Student: The target is 4-hydroxybenzoyl-CoA thioesterase from Alphaproteobacteria, with this sequence: MLKLTREIRIEWGHCDPARIVYNPNYYHWMEGGLLELFFAAGHDMAPIMKKDEAFRGTPLVRGDAVFKAPARLGDLIVHYITVSRWGRTSFDVAHHFTLGDTTLLEATQTRVWARAHPENPNGIIPVEIPENVKAALSSDISIHQSLHQETVHNPV

The starting design is a 65-residue minibinder: MEEEVEEILKTADSESQAIFLILVLAANSKDEKEREELMKIARSLARKYFKERGLPFPKYEVEPN

The two are predicted to dock like this:
Amino acid sequence: MLKLTREIRIEWGHCDPARIVYNPNYYHWMEGGLLELFFAAGHDMAPIMKKDEAFRGTPLVRGDAVFKAPARLGDLIVHYITVSRWGRTSFDVAHHFTLGDTTLLEATQTRVWARAHPENPNGIIPVEIPENVKAALSSDISIHQSLHQETVHNPV
Amino acid sequence: MEEEVEEILKTADSESQAIFLILVLAANSKDEKEREELMKIARSLARKYFKERGLPFPKYEVEPN
Repeated sequence: MLKLTREIRIEWGHCDPARIVYNPNYYHWMEGGLLELFFAAGHDMAPIMKKDEAFRGTPLVRGDAVFKAPARLGDLIVHYITVSRWGRTSFDVAHHFTLGDTTLLEATQTRVWARAHPENPNGIIPVEIPENVKAALSSDISIHQSLHQETVHNPV
Repeated sequence: MEEEVEEILKTADSESQAIFLILVLAANSKDEKEREELMKIARSLARKYFKERGLPFPKYEVEPN
């Protein structure tokens, strides 16, 4: 399975007044990490959604999370993300956040490959996951995304 | 290695697919120098892709297989 790791520096905007990471930020990172996993697999979701107006992305159906330890201002944490299970229309995404050897959070999210419901414009329907998407995300490689800077002179 | 990269650039269905296939070549390379050259190409393409879209770009590393 394709494995992505992401480095995250904990900054003030991530923290509550006690300088501990505000837990909804982990869900923000899980969303962004999944998009990055798809991009790293050669499937940039933004152009796919633009070309196919009936595509509804990969909505979250259910998830479990175990919060084991806090992260604090200034910590460098690592987010591990991979697909852990393939179904016909659903898949599980495994998330693991660490600070050094300490596990901060373990989560599994079940998602579906979704389209607009053919008879209800406000509805969605799970559809079969494309085989080329499954093949790419099933590649046995590990990709590490280091910290990136927003400056125009960031080294390559 | 140059022949494999040129074939990917000619046949890939998208820029993100080209970047992915080069990352796969790099991960499967048995020569560290060749792997670093492939990674420079992949990062250069990714930097261009994200710059054209006004987005911060990822700096990728791969674990060798």

How does it sit on the target?

Tutor: Every structure and outcome here is a computed prediction, with no assay behind it. The binder's second and third helices meet the end of a target helix. Binder Ser16 and Phe20 lie against target Gly42 and its neighbours, while binder Tyr49 and Phe50 cover target Phe39. The binder's tail runs beside a target strand, making backbone hydrogen bonds with its Ser142, His144 and Ser146.

Student: The first trial is p.Arg47Met/p.Pro56Gln. Binder Arg47, in the third helix, has no lasting target contact, and Pro56, in the tail, rests on target His148. Does the pair leave binding unchanged?

Tutor: No, predicted binding drops sharply, so the starting design remains the running best. Neither new residue holds a target contact. Losing proline's packing and stiffness may be the cost, but the two changes aren't separated.

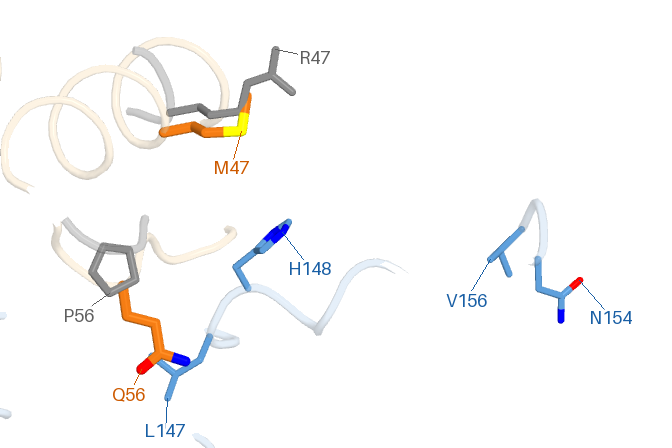
The p.Arg47Met/p.Pro56Gln sites, with old side chains gray, new ones orange, and target residues, including Leu147 and His148, blue. Here and below, any dashes link polar atoms that lie close in one sampled model; the text follows the consensus of the predictions, so the two can differ.

Student: Binder Arg43 and Arg53, both in the third helix, make no steady contact with the target. Is binding preserved, improved or reduced following p.Arg43Asn/p.Arg53Lys?

Tutor: Improved, in the prediction, and both changes carry forward. Binder Phe57 now meets target His148, but neither new side chain engages the target, so the contacts don't clearly explain the gain.

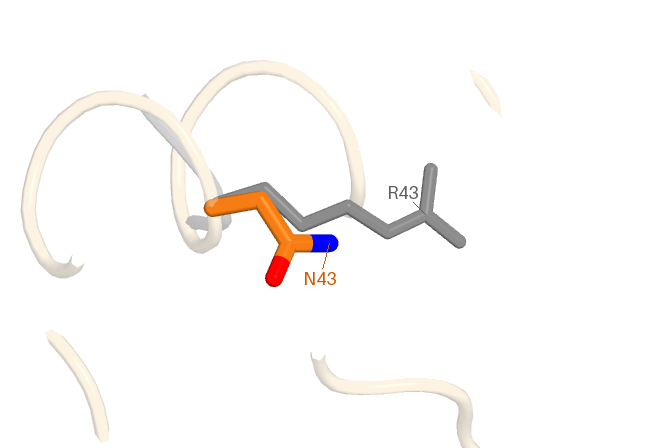
The p.Arg43Asn site, with no target residue near enough to draw.

Student: Binder Phe50 lies against target Phe39. Does p.Phe50Lys make the binder stickier?

Tutor: Yes, it is predicted to be stickier, and the change joins the running best. The lysine still touches target Phe39 and adds a salt bridge to target Glu36. Its carbon chain probably replaces some of the ring's packing while its charged tip reaches the acid.

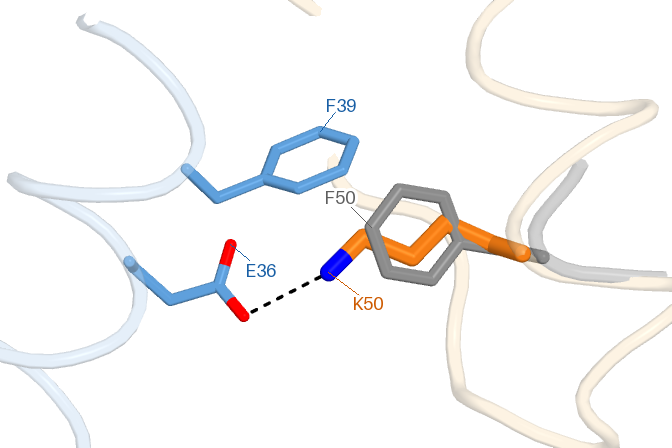
The p.Phe50Lys site beside target Glu36 and Phe39.

Student: Binder Phe57, in the tail, only grazes target His148. Does binding get worse or better with p.Phe57Tyr?

Tutor: Most likely neither, by the prediction, so Phe57 stays. Tyrosine settles more fully against target His148, but that contact appears to add little.

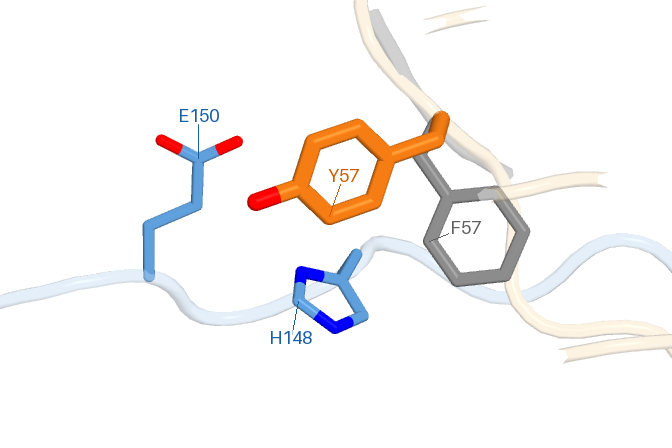
The p.Phe57Tyr site with target His148 and Glu150.

Student: Binder Tyr49 touches target Phe39 and Asp44, and hydrogen-bonds to the latter. Does p.Tyr49Leu leave binding unchanged?

Tutor: No, computed binding goes down, and Tyr49 is kept. Leucine still meets target Phe39 but loses Asp44, which forms a salt bridge with binder Lys53 instead. Tyrosine probably suits this spot by offering both a ring for packing and a hydroxyl for the acid.

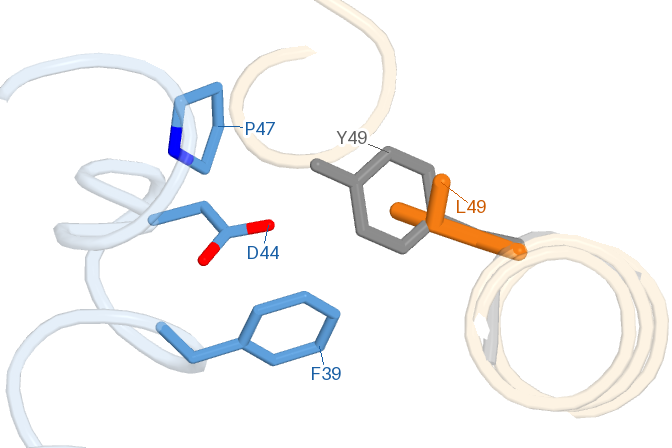
The p.Tyr49Leu site with target Phe39, Asp44 and Pro47.

Student: Binder Phe20 spans target Ala40, Ala41, Gly42, Ala136 and Ser139. In the tail, Glu63 leans on target Ser142 and pairs with its backbone. Is binding preserved, improved or reduced following p.Phe20Arg/p.Glu63Lys?

Tutor: Preserved, as modelled, and neither change is adopted. Arg20 still reaches target Ala41, Gly42 and Ala136, and Lys63 keeps the backbone bond. Arginine's long chain and flat end may stand in for much of the ring.

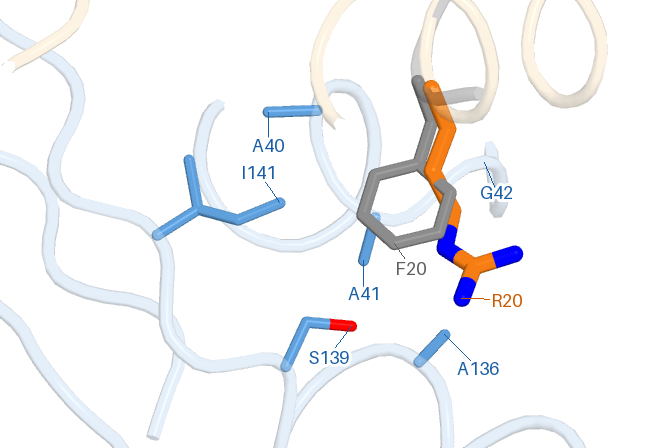
The p.Phe20Arg site with target Ala40, Ala41, Gly42, Ala136 and Ser139.

Student: Next is p.Phe20Leu/p.Lys59Asn, which changes that same ring along with binder Lys59, whose backbone pairs with target Ser146. Is the binder stickier?

Tutor: No, it is predicted to be far less sticky, and the pair is dropped. The variant has no reliable placement on the target, so there are no contacts to interpret. Leucine may be too short to span the patch, though Asn59 could also be responsible.

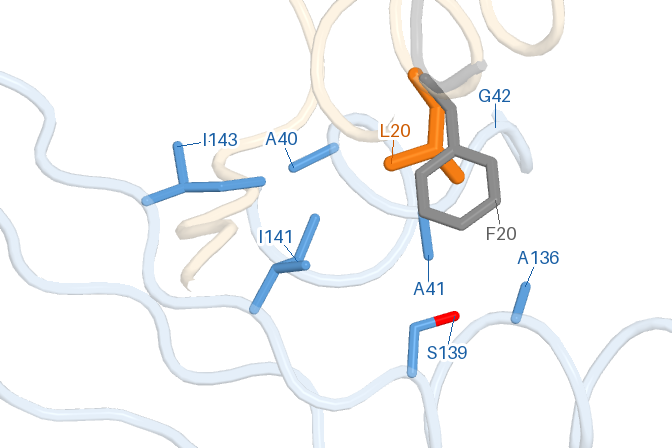
The p.Phe20Leu site, laid onto the earlier design's pose, near target Ala40, Ala41, Gly42 and Ala136.

Student: In the binder's tail, Pro58 touches target Gln145, and Tyr60 touches target Phe39, Ile143 and Gln145. Can you tell me whether binding gets worse or better with p.Pro58Tyr/p.Tyr60Leu?

Tutor: Better, by the prediction, and both changes enter the running best. Tyr58 lies against target Gln145 and Leu147 and makes a backbone hydrogen bond to Gln145, while Leu60 keeps target Ile143 and Gln145. Binder Lys59 loses its backbone bond, but binder Ile19 and Ala46 now reach target Phe39, and Val24 reaches target Ile141. The smaller leucine may let the helices settle closer, though neither change can take the credit alone.

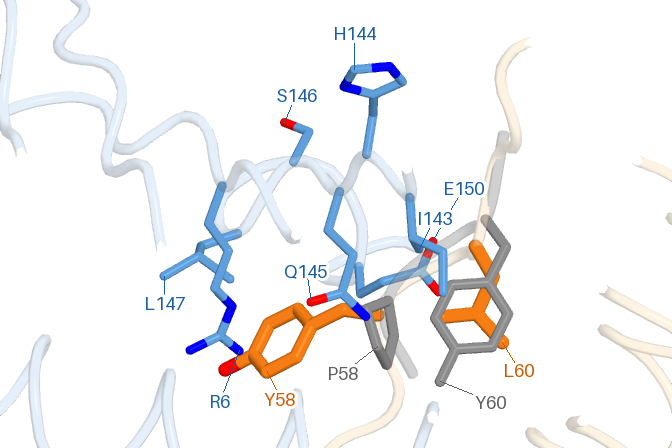
The p.Pro58Tyr/p.Tyr60Leu sites with target Ile143, Gln145 and Leu147.

Student: Binder Ala46, in the third helix, now touches target Phe39. Does p.Ala46Ile leave binding unchanged?

Tutor: Yes, expected binding is about the same, so alanine stays. Isoleucine meets the same ring and finds no new partner, which suggests extra bulk offers little here.

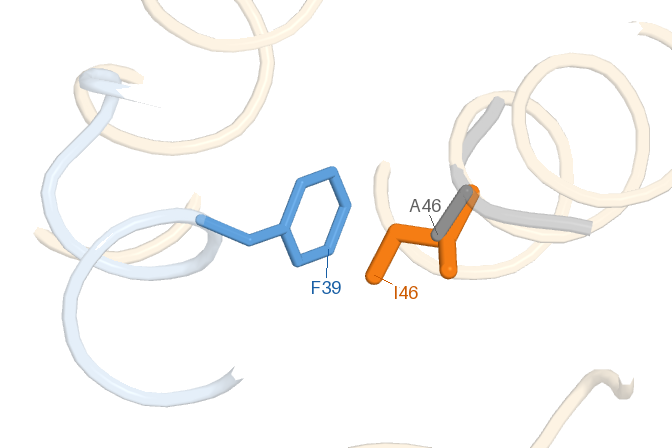
The p.Ala46Ile site beside target Phe39.

Student: Binder Phe57 now just brushes target Glu150, and binder Glu61 pairs backbones with target His144. Is binding preserved, improved or reduced following p.Phe57Arg/p.Glu61Asn?

Tutor: Reduced, in the prediction, and the running best stands. Arg57 gains a backbone bond to target His148, and Asn61 keeps its pairing and adds a hydrogen bond to target Ser146. However, binder Val24 and Ala46 lose their packing, and Tyr58 its backbone bond. The added polar bonds may not repay the cost of shedding water.

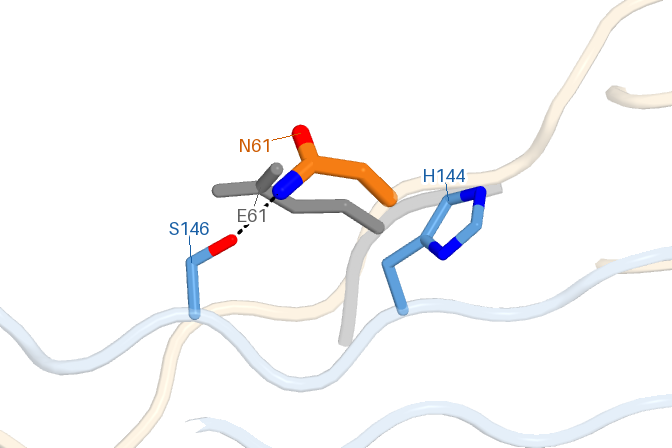
The p.Glu61Asn site with target His144 and Ser146.

Student: Binder Leu60 rests on target Ile143 and Gln145, beside Glu61 and its backbone pairing. Does p.Leu60Gln/p.Glu61Leu make the binder stickier?

Tutor: No, it is computed to be much less sticky, and is set aside. Leu61 keeps the pairing, but Gln60 holds only target Ile143, and binder Ile19 leaves target Phe39. A polar amide probably suits this greasy spot poorly, although Leu61 may contribute.

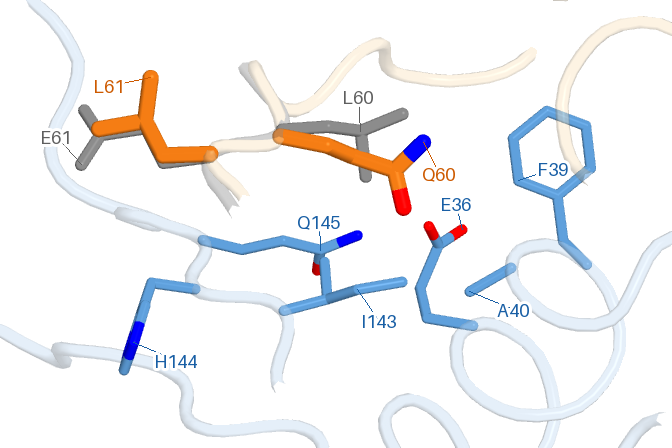
The p.Leu60Gln/p.Glu61Leu sites with target Phe39, Ile143, His144 and Gln145.

Student: What about p.Glu61Thr alone, at that backbone link to target His144? Does binding get worse or better?

Tutor: Most likely neither, as modelled, so Glu61 stays. The link survives, while binder Lys59 regains its backbone bond and Val24 and Ala46 lose their packing. Position 61 seems to work mainly through its backbone.

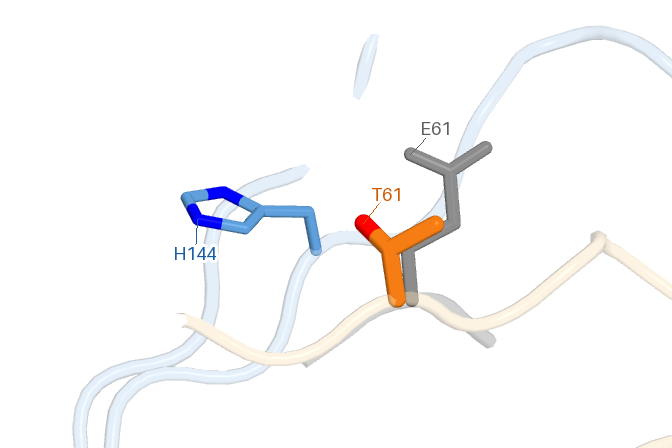
The p.Glu61Thr site beside target His144.

Student: Binder Phe20 covers the patch around target Ala41 and Ala136, and Leu60 sits on target Ile143 and Gln145. Does p.Phe20Ser/p.Leu60Arg leave binding unchanged?

Tutor: No, predicted binding falls steeply, and neither change is kept. Ser20 hydrogen-bonds to the backbone of target Ala40 but gives up the ring's packing. Arg60 forms a salt bridge with target Glu36 and touches target Phe39 and Ile143. The new polar bonds apparently cannot replace the lost nonpolar surface, though each change's share is unknown.

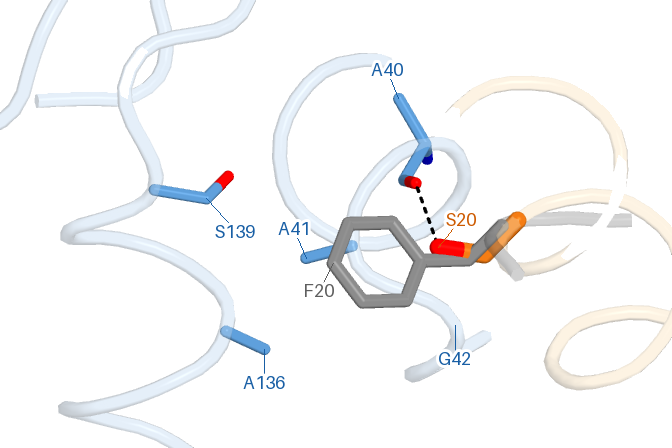
The p.Phe20Ser site with target Ala40, Ala41, Gly42, Ala136 and Ser139.

Student: Then p.Leu60Asn changes only the leucine lying on target Ile143 and Gln145. Is binding preserved, improved or reduced?

Tutor: Greatly reduced, in the prediction, so Leu60 stays. Asparagine touches target Ile143 and hydrogen-bonds to Gln145, but binder Ile19, Val24 and Ala46 all lose their contacts. Taken with the glutamine and arginine variants, this suggests that position 60 needs a hydrophobic side chain to help seat the helices.

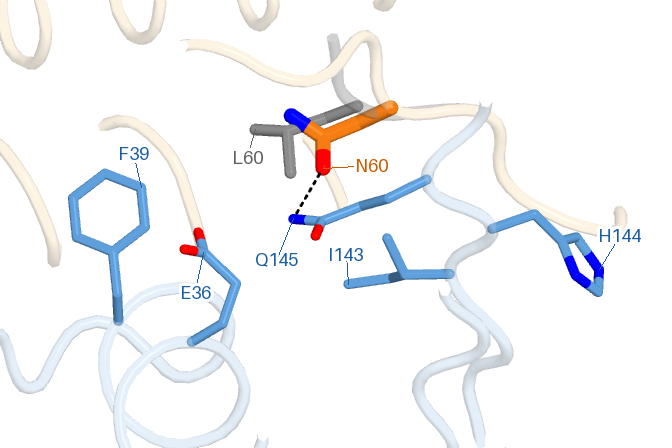
The p.Leu60Asn site with target Phe39, Ile143 and Gln145.

Student: Binder Arg47 still has no steady partner, while Tyr58 lies on target Gln145 and Leu147. Does p.Arg47Gln/p.Tyr58Trp make the binder stickier?

Tutor: No, it is modelled as less sticky, and the running best holds. Gln47 finds no partner either. Trp58 spreads over target Gln145, Ser146 and Leu147 but loses the backbone bond to Gln145, and binder Val24 and Ala46 lose contact. The larger ring may shift the tail, or Arg47 may matter in a way the contacts don't show.

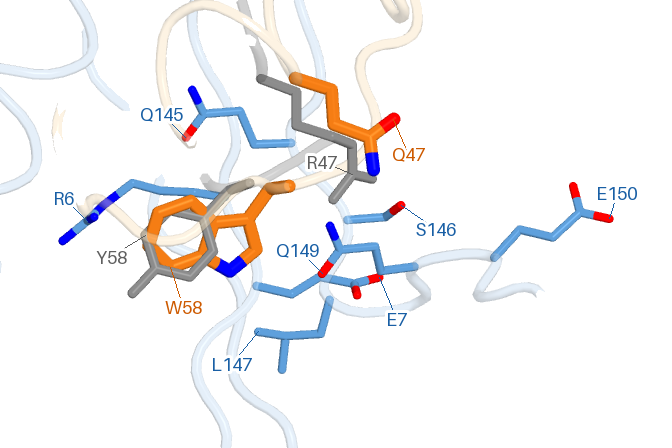
The p.Arg47Gln/p.Tyr58Trp sites with target Arg6, Gln145, Ser146 and Leu147.

Student: Binder Ser16 touches target Phe39 and Gly42 and hydrogen-bonds to the Gly42 backbone, a helical turn from Phe20 and its broad patch. Does binding get worse or better with p.Ser16Leu/p.Phe20Val?

Tutor: Far worse, by the prediction, so both are discarded. Leu16 extends to target His43 and Asp44 but loses the hydrogen bond, and Val20 reaches only target Ala41. There may be too much bulk at one position and too little at the other.

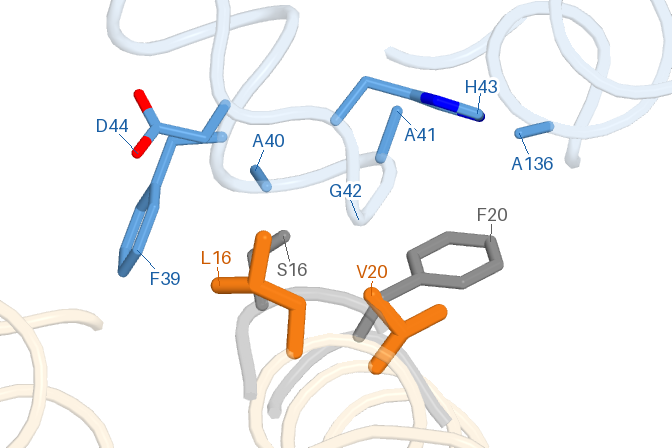
The p.Ser16Leu/p.Phe20Val sites with target Phe39 through Asp44 and Ala136.

Student: Binder Tyr49 holds target Phe39 and Asp44, and binder Lys53 sits near the like charge of the target's own Lys50. Does p.Tyr49Arg/p.Lys53Asp leave binding unchanged?

Tutor: No, computed binding goes down, and the pair is not kept. Arg49 retains target Phe39 and forms a salt bridge with target Asp44, but Asp53 puts a negative charge near that same acid. Binder Ser16 and Ile19 also slip off target Phe39. Repulsion, loss of the tyrosine ring, or both could explain the decline.

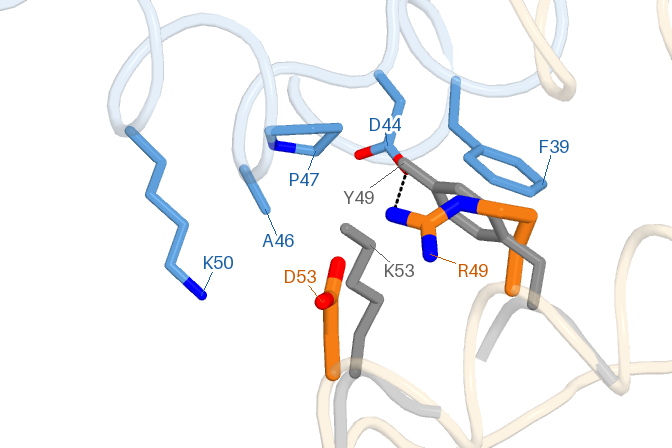
The p.Tyr49Arg/p.Lys53Asp sites with target Phe39, Asp44 and Lys50.

Student: Binder Ser16, tucked against target Phe39 and Gly42, changes alone in p.Ser16His. Is binding preserved, improved or reduced?

Tutor: Sharply reduced, as modelled, so serine stays. Histidine keeps a hydrogen bond to target Gly42 and also touches target His43 and Asp44, yet binder Ile19, Val24 and Ala46 lose their packing. As with leucine, a larger side chain here probably props the helices away from the target.

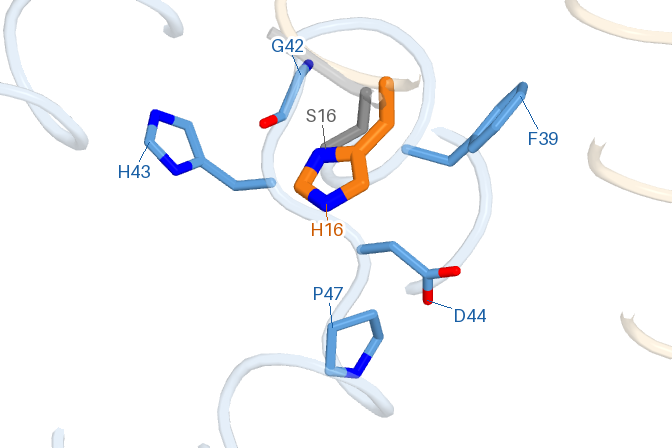
The p.Ser16His site with target Phe39, Gly42, His43 and Asp44.

Student: Binder Tyr58 has its backbone bond to target Gln145 and lies against Gln145 and Leu147. Can you tell me whether binding gets worse or better with p.Tyr58His?

Tutor: Most likely neither, in the prediction, and Tyr58 remains. Histidine still touches target Gln145, and trades Leu147 and the backbone bond for packing and a hydrogen bond with target Gln149. The exchange seems roughly even.

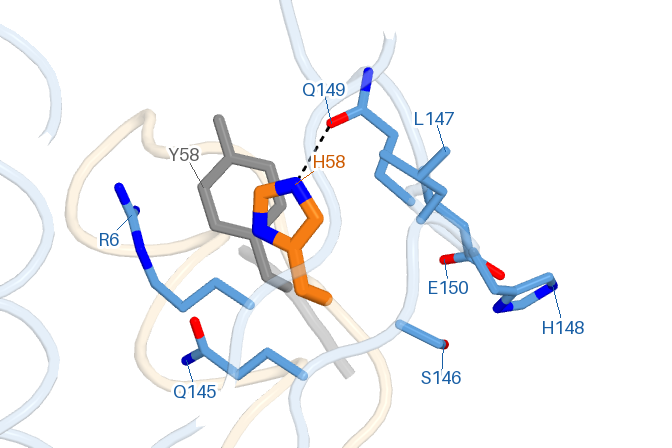
The p.Tyr58His site with target Gln145, Leu147 and Gln149.

Student: Which design is best overall?

Tutor: The one carrying p.Arg43Asn/p.Phe50Lys/p.Arg53Lys/p.Pro58Tyr/p.Tyr60Leu. It is predicted to bind far better than the starting design, with a confidently modelled interface. Its sequence is: MEEEVEEILKTADSESQAIFLILVLAANSKDEKEREELMKIANSLARKYKKEKGLPFYKLEVEPN

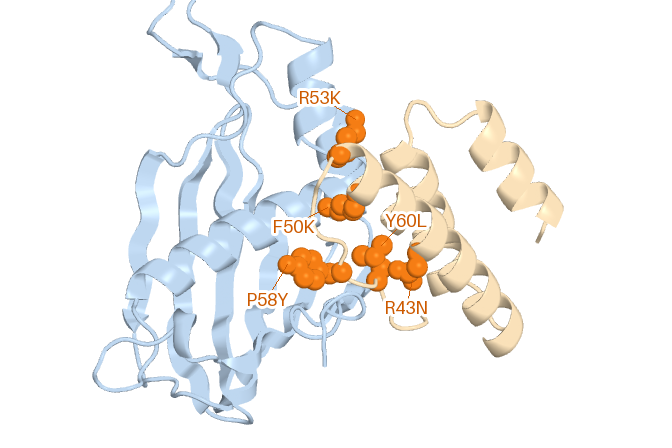
The whole final complex, with the target pale blue, the binder pale orange, and side chains that differ from the start as orange spheres.

Student: So what does this target want from a binder?

Tutor: The predictions favor helices seated closely around target Phe39 and Gly42, with a tail paired along the target strand. On the binder's helices, that means a small serine at 16 and a side chain with reach at 20, where phenylalanine serves and arginine appears tolerated. They favor tyrosine at 49 for target Phe39 and Asp44, and lysine at 50 for target Glu36. In the tail, they favor leucine at 60 against target Ile143, together with tyrosine or histidine at 58, while 61 and 63 seem to contribute mostly backbone bonds.

They argue against bulk at 16, strongly polar residues at 60 and giving up the tyrosine at 49. Shorter side chains at 20 also look risky, though they appear only alongside other changes. An added hydrogen bond or salt bridge is not expected to help when the surrounding packing loosens.